# Side-chain replacements in a nanobody against a Campylobacter thiamin biosynthesis protein

The starting design was a 120-residue nanobody (VHH) modelled against a thiamin biosynthesis protein from Campylobacter. It met the target with all three complementarity-determining regions (CDRs) and part of its framework. The structures and outcomes described here were computed rather than measured, and may not reflect real binding.

Target sequence: MINISVNSNIVSVKENTNLRYWLEQNGYKMDFIAVEIGGEIVKKQDWDSFLLRDGLSIEIVEFVGGG

Starting nanobody: EVQLAESGGGLVEPGGSLRLSCAASGRTFSIIALGWGRQAPGKQRELVATIISVGDIGYVDSVKGRFTISRDNAKNTVYLQMNSLKPEDTAVYYCNAILRLAPGVYEQSWGQGTQVTVSS

Predicted starting complex, target first:
Amino acid sequence: MINISVNSNIVSVKENTNLRYWLEQNGYKMDFIAVEIGGEIVKKQDWDSFLLRDGLSIEIVEFVGGG
Amino acid sequence: EVQLAESGGGLVEPGGSLRLSCAASGRTFSIIALGWGRQAPGKQRELVATIISVGDIGYVDSVKGRFTISRDNAKNTVYLQMNSLKPEDTAVYYCNAILRLAPGVYEQSWGQGTQVTVSS
Repeated sequence: MINISVNSNIVSVKENTNLRYWLEQNGYKMDFIAVEIGGEIVKKQDWDSFLLRDGLSIEIVEFVGGG
Repeated sequence: EVQLAESGGGLVEPGGSLRLSCAASGRTFSIIALGWGRQAPGKQRELVATIISVGDIGYVDSVKGRFTISRDNAKNTVYLQMNSLKPEDTAVYYCNAILRLAPGVYEQSWGQGTQVTVSS
């Protein structure tokens, strides 16, 4: 198990978990989010190959319709 | 901080097409996503389409294959090409921007809306 920060909340994940799998397991709707790591947005095409590492900090921006 | 100006709405028959435009001004360098939402009478506003700065695109299922989002980065303008329109697409369409104000700090902004009416 490793620890990452998601929107400033610490979560434990299995070693060698990729970003896309983690997003799916946590119920994110892929059409209306952006994932920022290290100040840069990670393209959806790279999510399958992006391995989560201990101490990584992730910002997930969910777009919402209602005001 | 960001001003969004929509245009291109109108009245169209079922099966018709419309192209919406939204020009962004102000602190446009902070924009990480541009897109569209819509609000039909008596319903909550729903996201329709979005395009992210890195090029990723998303659509609500009900418009996939009929609507196309695109952008002109030089003009800070996003477009929604709406084809095969149905009465169910009748709504006020709002331009939407997501701004990154600082690392981990985001803001969502909406335009004033443009009416699209699909009716015989």

Numbering is sequential along each chain and follows no antibody scheme. Binder Ala33, Leu47, Thr50, Ile52 and Ile98 gathered around target Phe63, with Leu47 and Thr50 also reaching target Phe32. Framework Arg45 and Trp110 lay against the target's glycine-rich tail. In CDR2, Asp56 hydrogen-bonded to the backbone of target Lys44, while in CDR3, Arg100 and Tyr106 engaged target Glu36. Each candidate was made from, and compared with, the best design so far, termed the template.

## Gly58Asp/Ile98Val

Benchmarked against the starting design, Gly58Asp/Ile98Val ranked higher for predicted binding. In CDR2, Gly58 had only grazed target Asp31 and Phe32. Aspartate rested against both, hydrogen-bonded to the Phe32 backbone and formed a salt bridge with target Lys44. These gains probably outweighed the nearby negative charge of Asp31 and the loss of its bond to the binder's Tyr59 backbone. In CDR3, Val98 kept the contact with target Phe63, and its own effect was not isolated. This candidate became the template.

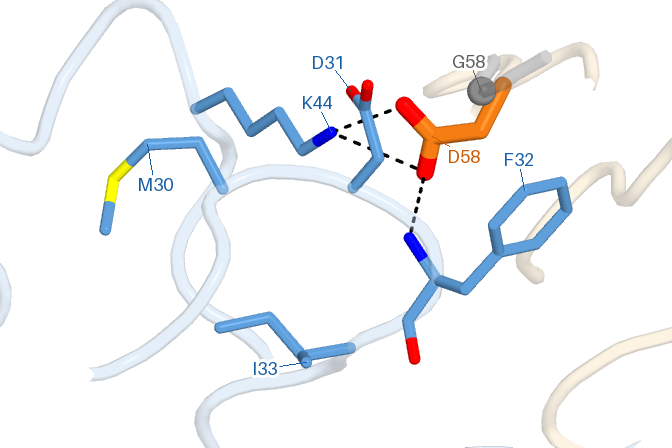
Gly58Asp beside target Asp31, Phe32 and Lys44, with the old side chain in gray, the new one in orange and target residues in blue. The close-ups each come from a single predicted structure, whose polar contacts are dashed; the text counts only contacts that most of the models share.

## Thr50Met

Applied to this template, Thr50Met was predicted to benefit binding. Both side chains at this CDR2 position touched target Phe32 and Phe63, but the longer, flexible and less polar methionine plausibly fitted the aromatic rings better. Binder Arg45 also gained a hydrogen bond to the backbone of target Gly66. Met50 was carried forward.

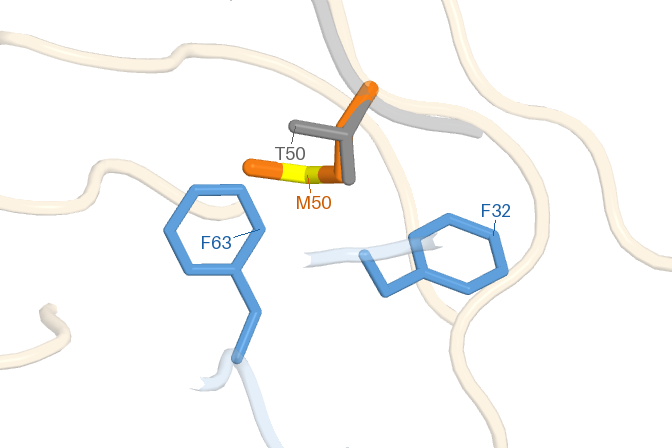
Thr50Met with target Phe32 and Phe63.

## Ile52Tyr/Gln108Ile

In the Ile52Tyr/Gln108Ile candidate, modelled binding was weaker than in the template. Ile52 in CDR2 had contacted target Ala34, Ile41 and Phe63. Tyrosine kept only Phe63 of these, although it added a hydrogen bond to the backbone of target Ile33. In CDR3, nonpolar Ile108 could not reproduce the glutamine's hydrogen bond to the backbone of target Val64. Either loss could have been responsible, and neither replacement was kept.

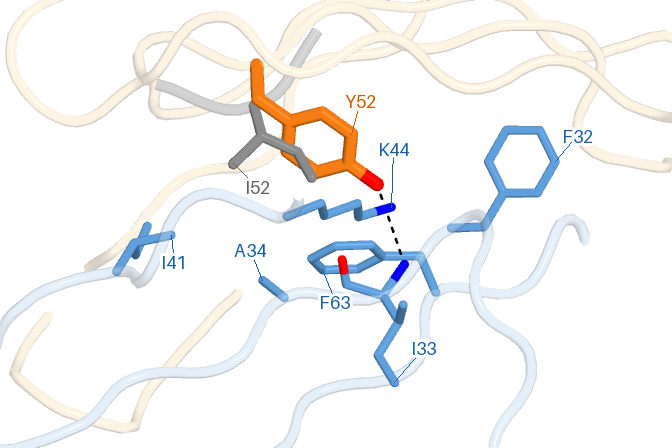
Ile52Tyr among target Ile33, Ala34, Ile41 and Phe63.

## Ile52Leu/Asp58Glu

Compared with the template, Ile52Leu/Asp58Glu ranked lower for predicted binding. Leucine, the same size as isoleucine but branched differently, lost target Ala34 and Ile41. Glu58 preserved the salt bridge with target Lys44 but not the hydrogen bond to the Phe32 backbone. Shape and reach therefore seemed to matter even when chemical class was conserved. The template was unchanged.

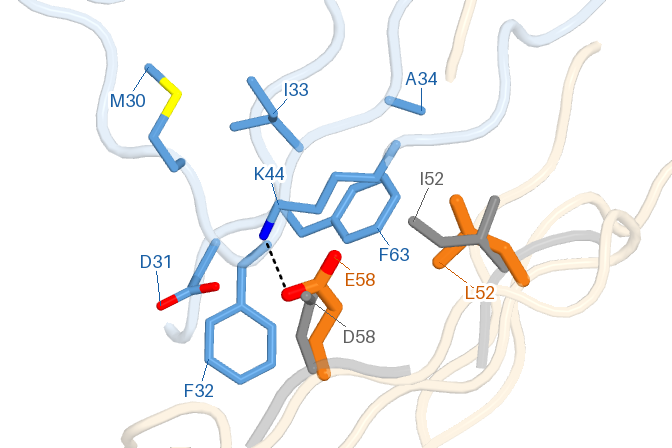
Ile52Leu and Asp58Glu near target Phe32, Ala34, Lys44 and Phe63.

## Ile32Thr/Arg100Phe

Ile32Thr/Arg100Phe was predicted to be highly detrimental to binding. The smaller threonine in CDR1 gave up most of the contact with target Ile41. Phenylalanine at position 100 abolished the salt bridge with target Glu36, offering a nonpolar ring to a carboxylate. The lost charge pair was a likely contributor, though it was not tested alone, and the candidate was discarded.

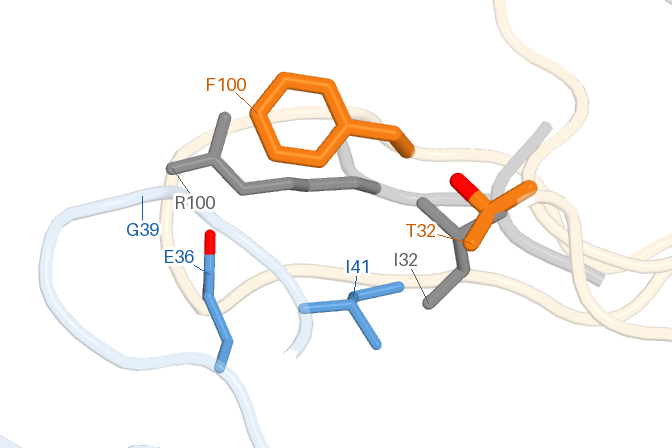
Ile32Thr and Arg100Phe with target Glu36, Gly39 and Ile41.

## Ile32Gly/Asp56Asn

With Ile32Gly/Asp56Asn, computed binding was far weaker than in the template. Glycine removed the CDR1 side chain that had leaned on target Ile41. Asn56 still bonded to the backbone of target Lys44 and also touched Lys43, but brought no negative charge to these lysines. New CDR3 contacts with target Glu36 and Gly39 apparently did not compensate, and both replacements were dropped.

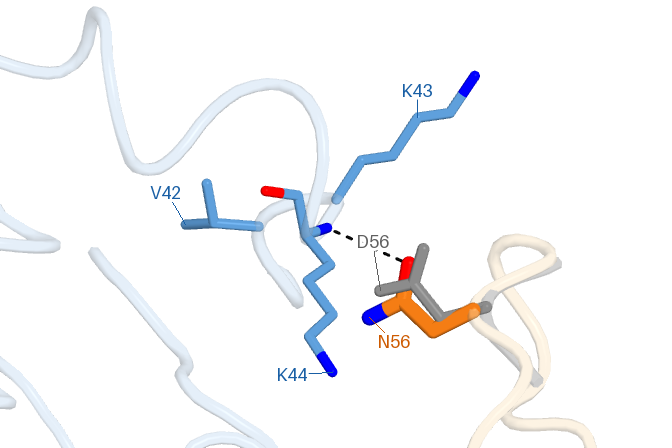
Asp56Asn beside target Val42, Lys43 and Lys44.

## Ile52Glu/Val54Leu

Set against the template, Ile52Glu/Val54Leu ranked lower for predicted binding. Glu52 lost target Ala34 and Ile41, whereas Leu54, also in CDR2, retained the valine's contacts with target Ile41 and Lys43. A carboxylate probably suited the hydrophobic surroundings of position 52 poorly, although the bulkier leucine may also have contributed. The pair was not retained.

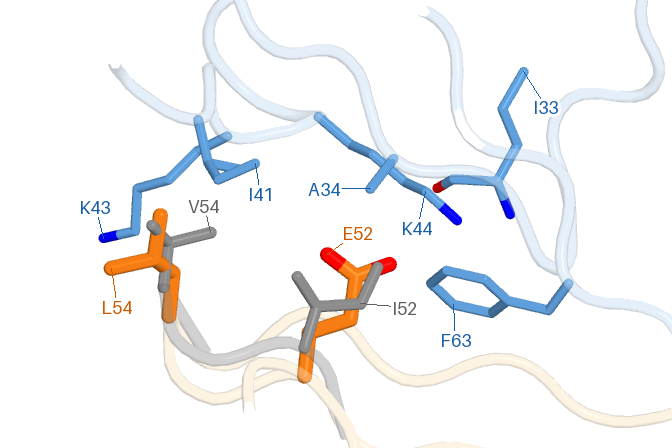
Ile52Glu and Val54Leu near target Ala34, Ile41, Lys43 and Phe63.

## Arg100Tyr/Tyr106Phe

Arg100Tyr/Tyr106Phe was expected to impair binding. Both CDR3 replacements removed a polar partner of target Glu36: the arginine's salt bridge and the tyrosine's hydrogen bond. Phe106 stayed against target Val61 but lost Glu59. Leaving Glu36 without either partner was a plausible cause, and the template stood.

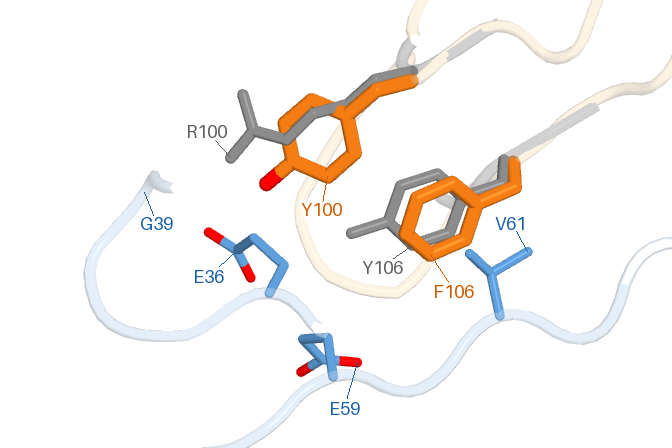
Arg100Tyr and Tyr106Phe with target Glu36, Glu59 and Val61.

## Gly55Asp

In the Gly55Asp candidate, predicted binding was weaker than in the template. Gly55 in CDR2 had made no persistent contact, and aspartate only brushed target Gln45. Meanwhile, binder Ile32 and Ile52 both lost contact with target Ile41, suggesting an indirect effect on how the loops sat. Glycine was retained.

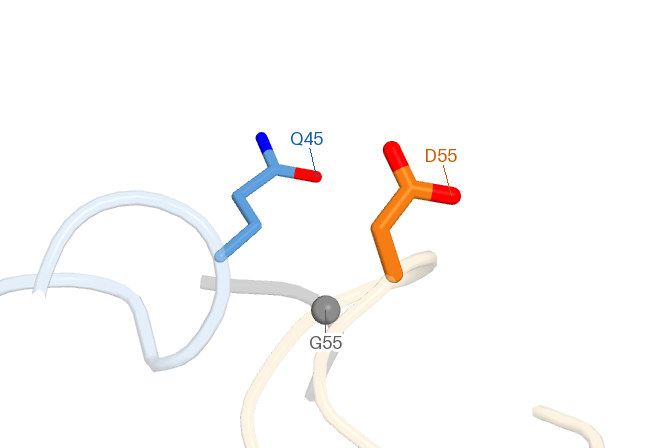
Gly55Asp near target Gln45.

## Asp56Gln

Relative to the template, Asp56Gln ranked far lower for predicted binding. Glutamine still touched target Lys44, but its hydrogen bond went to the backbone of target Ile33 instead. Some CDR3 packing against target Glu36 and Glu59 also disappeared. This single replacement suggested that the site beside the target's lysines favored the short reach of aspartate, its charge, or both. Asp56 stayed.

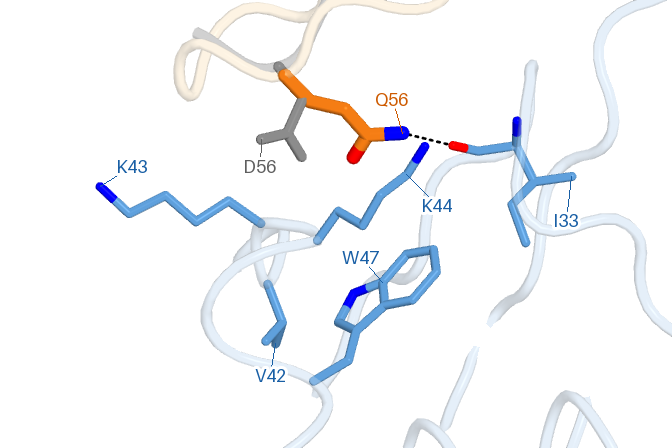
Asp56Gln among target Ile33, Lys43 and Lys44.

## Ile52Thr/Gly104Thr

Applied to the template, Ile52Thr/Gly104Thr was predicted to improve binding. Thr52 gave up target Ala34 but held Ile41 and Phe63. Like isoleucine, threonine branches at the beta carbon, which may explain why it kept Ile41 when tyrosine, leucine and glutamate had not. In CDR3, Thr104 settled against target Glu59, which glycine had scarcely reached, while binder Ile32 lost its contact with target Ile41. The gain could not be assigned to either replacement, and both entered the template.

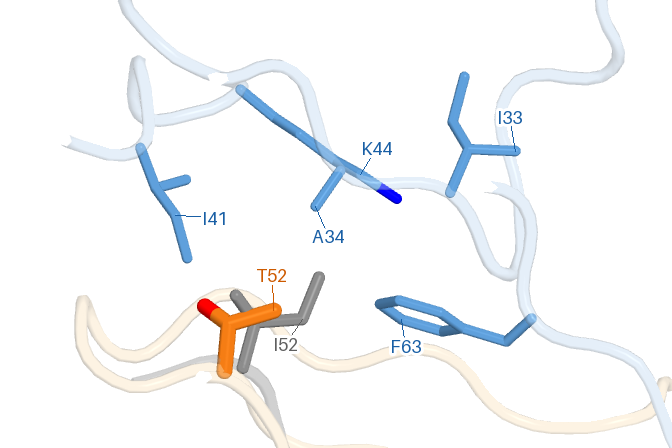
Ile52Thr with target Ala34, Ile41 and Phe63.

## Asp56His/Asp58Glu

With Asp56His/Asp58Glu, modelled binding was far weaker than in the new template. The aspartates had supplied hydrogen bonds to the backbones of target Lys44 and Phe32, along with the Lys44 salt bridge. The candidate could not be placed reliably on the target, so no new contacts could be interpreted. It was set aside.

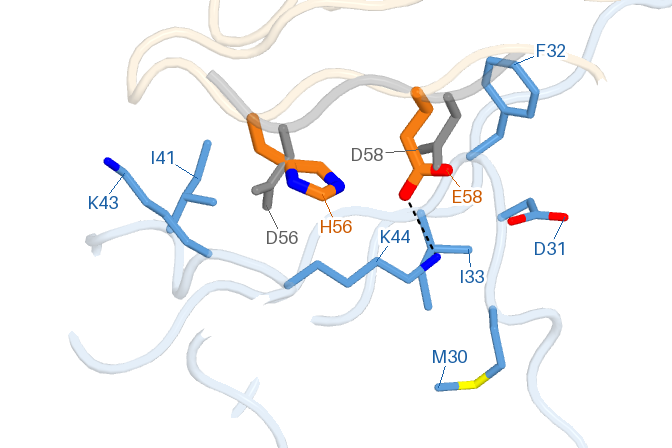
Asp56His and Asp58Glu with target Asp31, Phe32, Lys43 and Lys44.

## Gly55Asp on the Thr52/Thr104 template

Benchmarked against this template, Gly55Asp ranked about equally for predicted binding. Aspartate now skimmed target Lys43, and the backbone of binder Val54 gained a hydrogen bond to that lysine. The earlier penalty thus appeared to depend on the surrounding sequence. The replacement was not adopted.

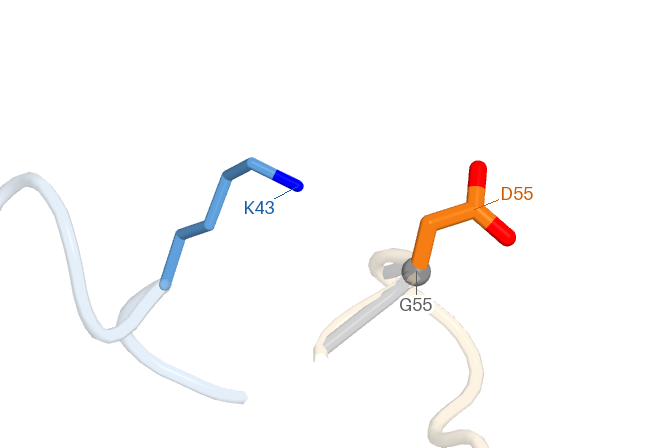
Gly55Asp near target Lys43.

## Phe29Ser

Phe29Ser was predicted to be neutral for binding. Neither residue at this CDR1 position made lasting contact with the target, which probably explained why so large a change in size was tolerated. The bond between the binder's Val54 backbone and target Lys43 appeared again without evident benefit, and Phe29 was kept.

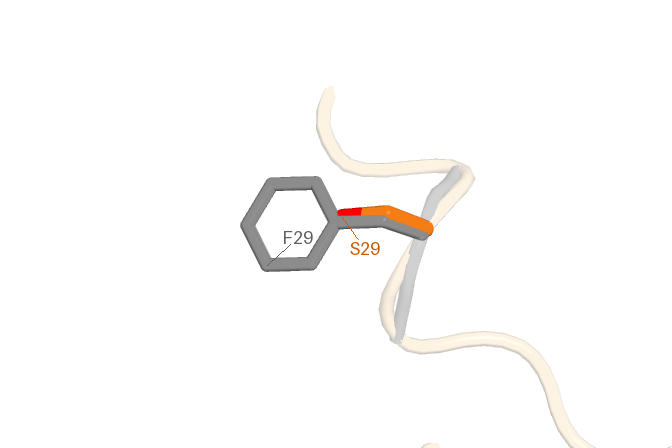
Phe29Ser, with no target residue close enough to be drawn.

## Tyr106Phe

In the Tyr106Phe candidate, computed binding was about as strong as in the template. Removing the hydroxyl cost the hydrogen bond to target Glu36, but the ring still lay against Glu36, Glu59 and Val61. The hydroxyl seemed dispensable with Arg100 present, which pointed to the arginine's loss in the earlier Arg100Tyr/Tyr106Phe result, albeit on a different template. Tyr106 remained.

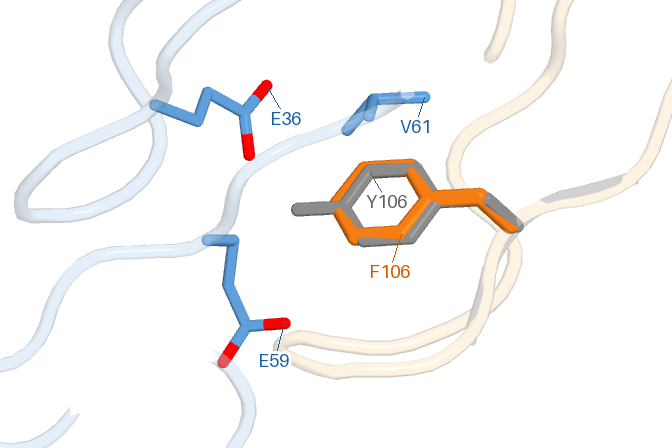
Tyr106Phe with target Glu36, Glu59 and Val61.

## Pro103Lys

Against the template, Pro103Lys ranked about level for predicted binding. The CDR3 proline had no stable target partner, and lysine made only glancing contact with target Ser57 and Glu59. It formed no salt bridge, so merely placing a positive charge near the glutamate seemed insufficient. The replacement was not carried forward.

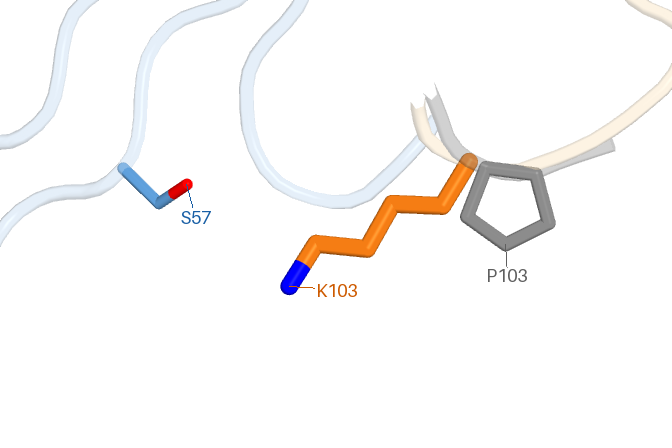
Pro103Lys near target Ser57.

## Phe29Ser/Gly55Asp

Together, Phe29Ser/Gly55Asp were expected to leave binding essentially unchanged. Ser29 remained clear of the target and Asp55 only just reached target Lys43, as in the separate candidates on this template. Neither was adopted.

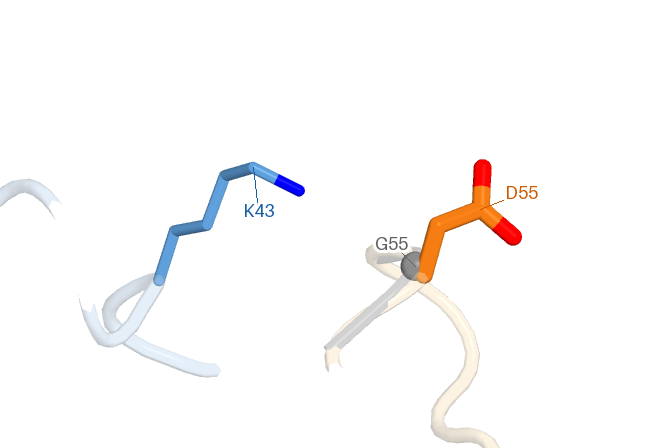
Gly55Asp beside target Lys43.

## The final design and what the target favored

The best design was Thr50Met/Ile52Thr/Gly58Asp/Ile98Val/Gly104Thr. It ranked far above the starting nanobody for predicted binding, and its interface was modelled with confidence.

Final nanobody: EVQLAESGGGLVEPGGSLRLSCAASGRTFSIIALGWGRQAPGKQRELVAMITSVGDIDYVDSVKGRFTISRDNAKNTVYLQMNSLKPEDTAVYYCNAVLRLAPTVYEQSWGQGTQVTVSS

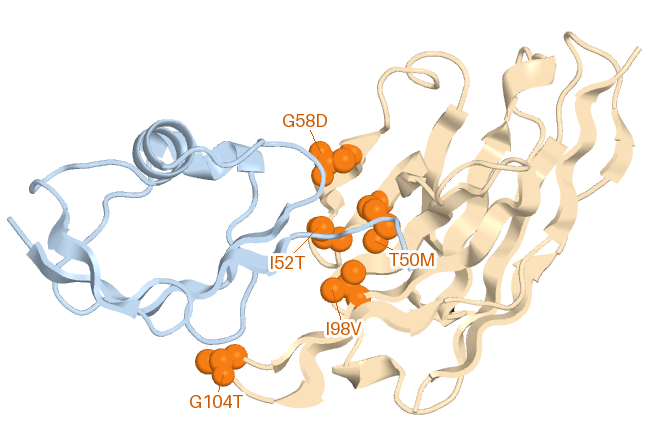
The whole final complex, with the target in pale blue, the binder in pale orange and side chains that differ from the start as orange spheres.

The predictions favored a largely nonpolar center around target Phe32 and Phe63, formed by binder Ala33, Leu47, Met50 and Val98. Methionine at position 50 was the only improvement shown in isolation. Beside it, the better designs had a beta-branched residue at position 52 that reached target Ile41. Framework Arg45 and Trp110 held the target's tail but were never varied, and Gln108 bonded to the backbone of target Val64.

Around this center, the predictions favored complementary charges: short acidic side chains at binder positions 56 and 58 for the region of target Lys44, and arginine at position 100 for target Glu36. An aromatic ring at position 106, with or without its hydroxyl, covered target Glu59 and Val61, and Thr104 added contact with Glu59.

The changes to avoid were replacing Asp56 and, on the evidence of paired replacements only, lengthening Asp58, making position 100 aromatic, shrinking Ile32, exchanging Gln108 for isoleucine, or placing tyrosine, leucine or glutamate at position 52. Replacements at the peripheral binder positions 29, 55 and 103 offered no predicted gain.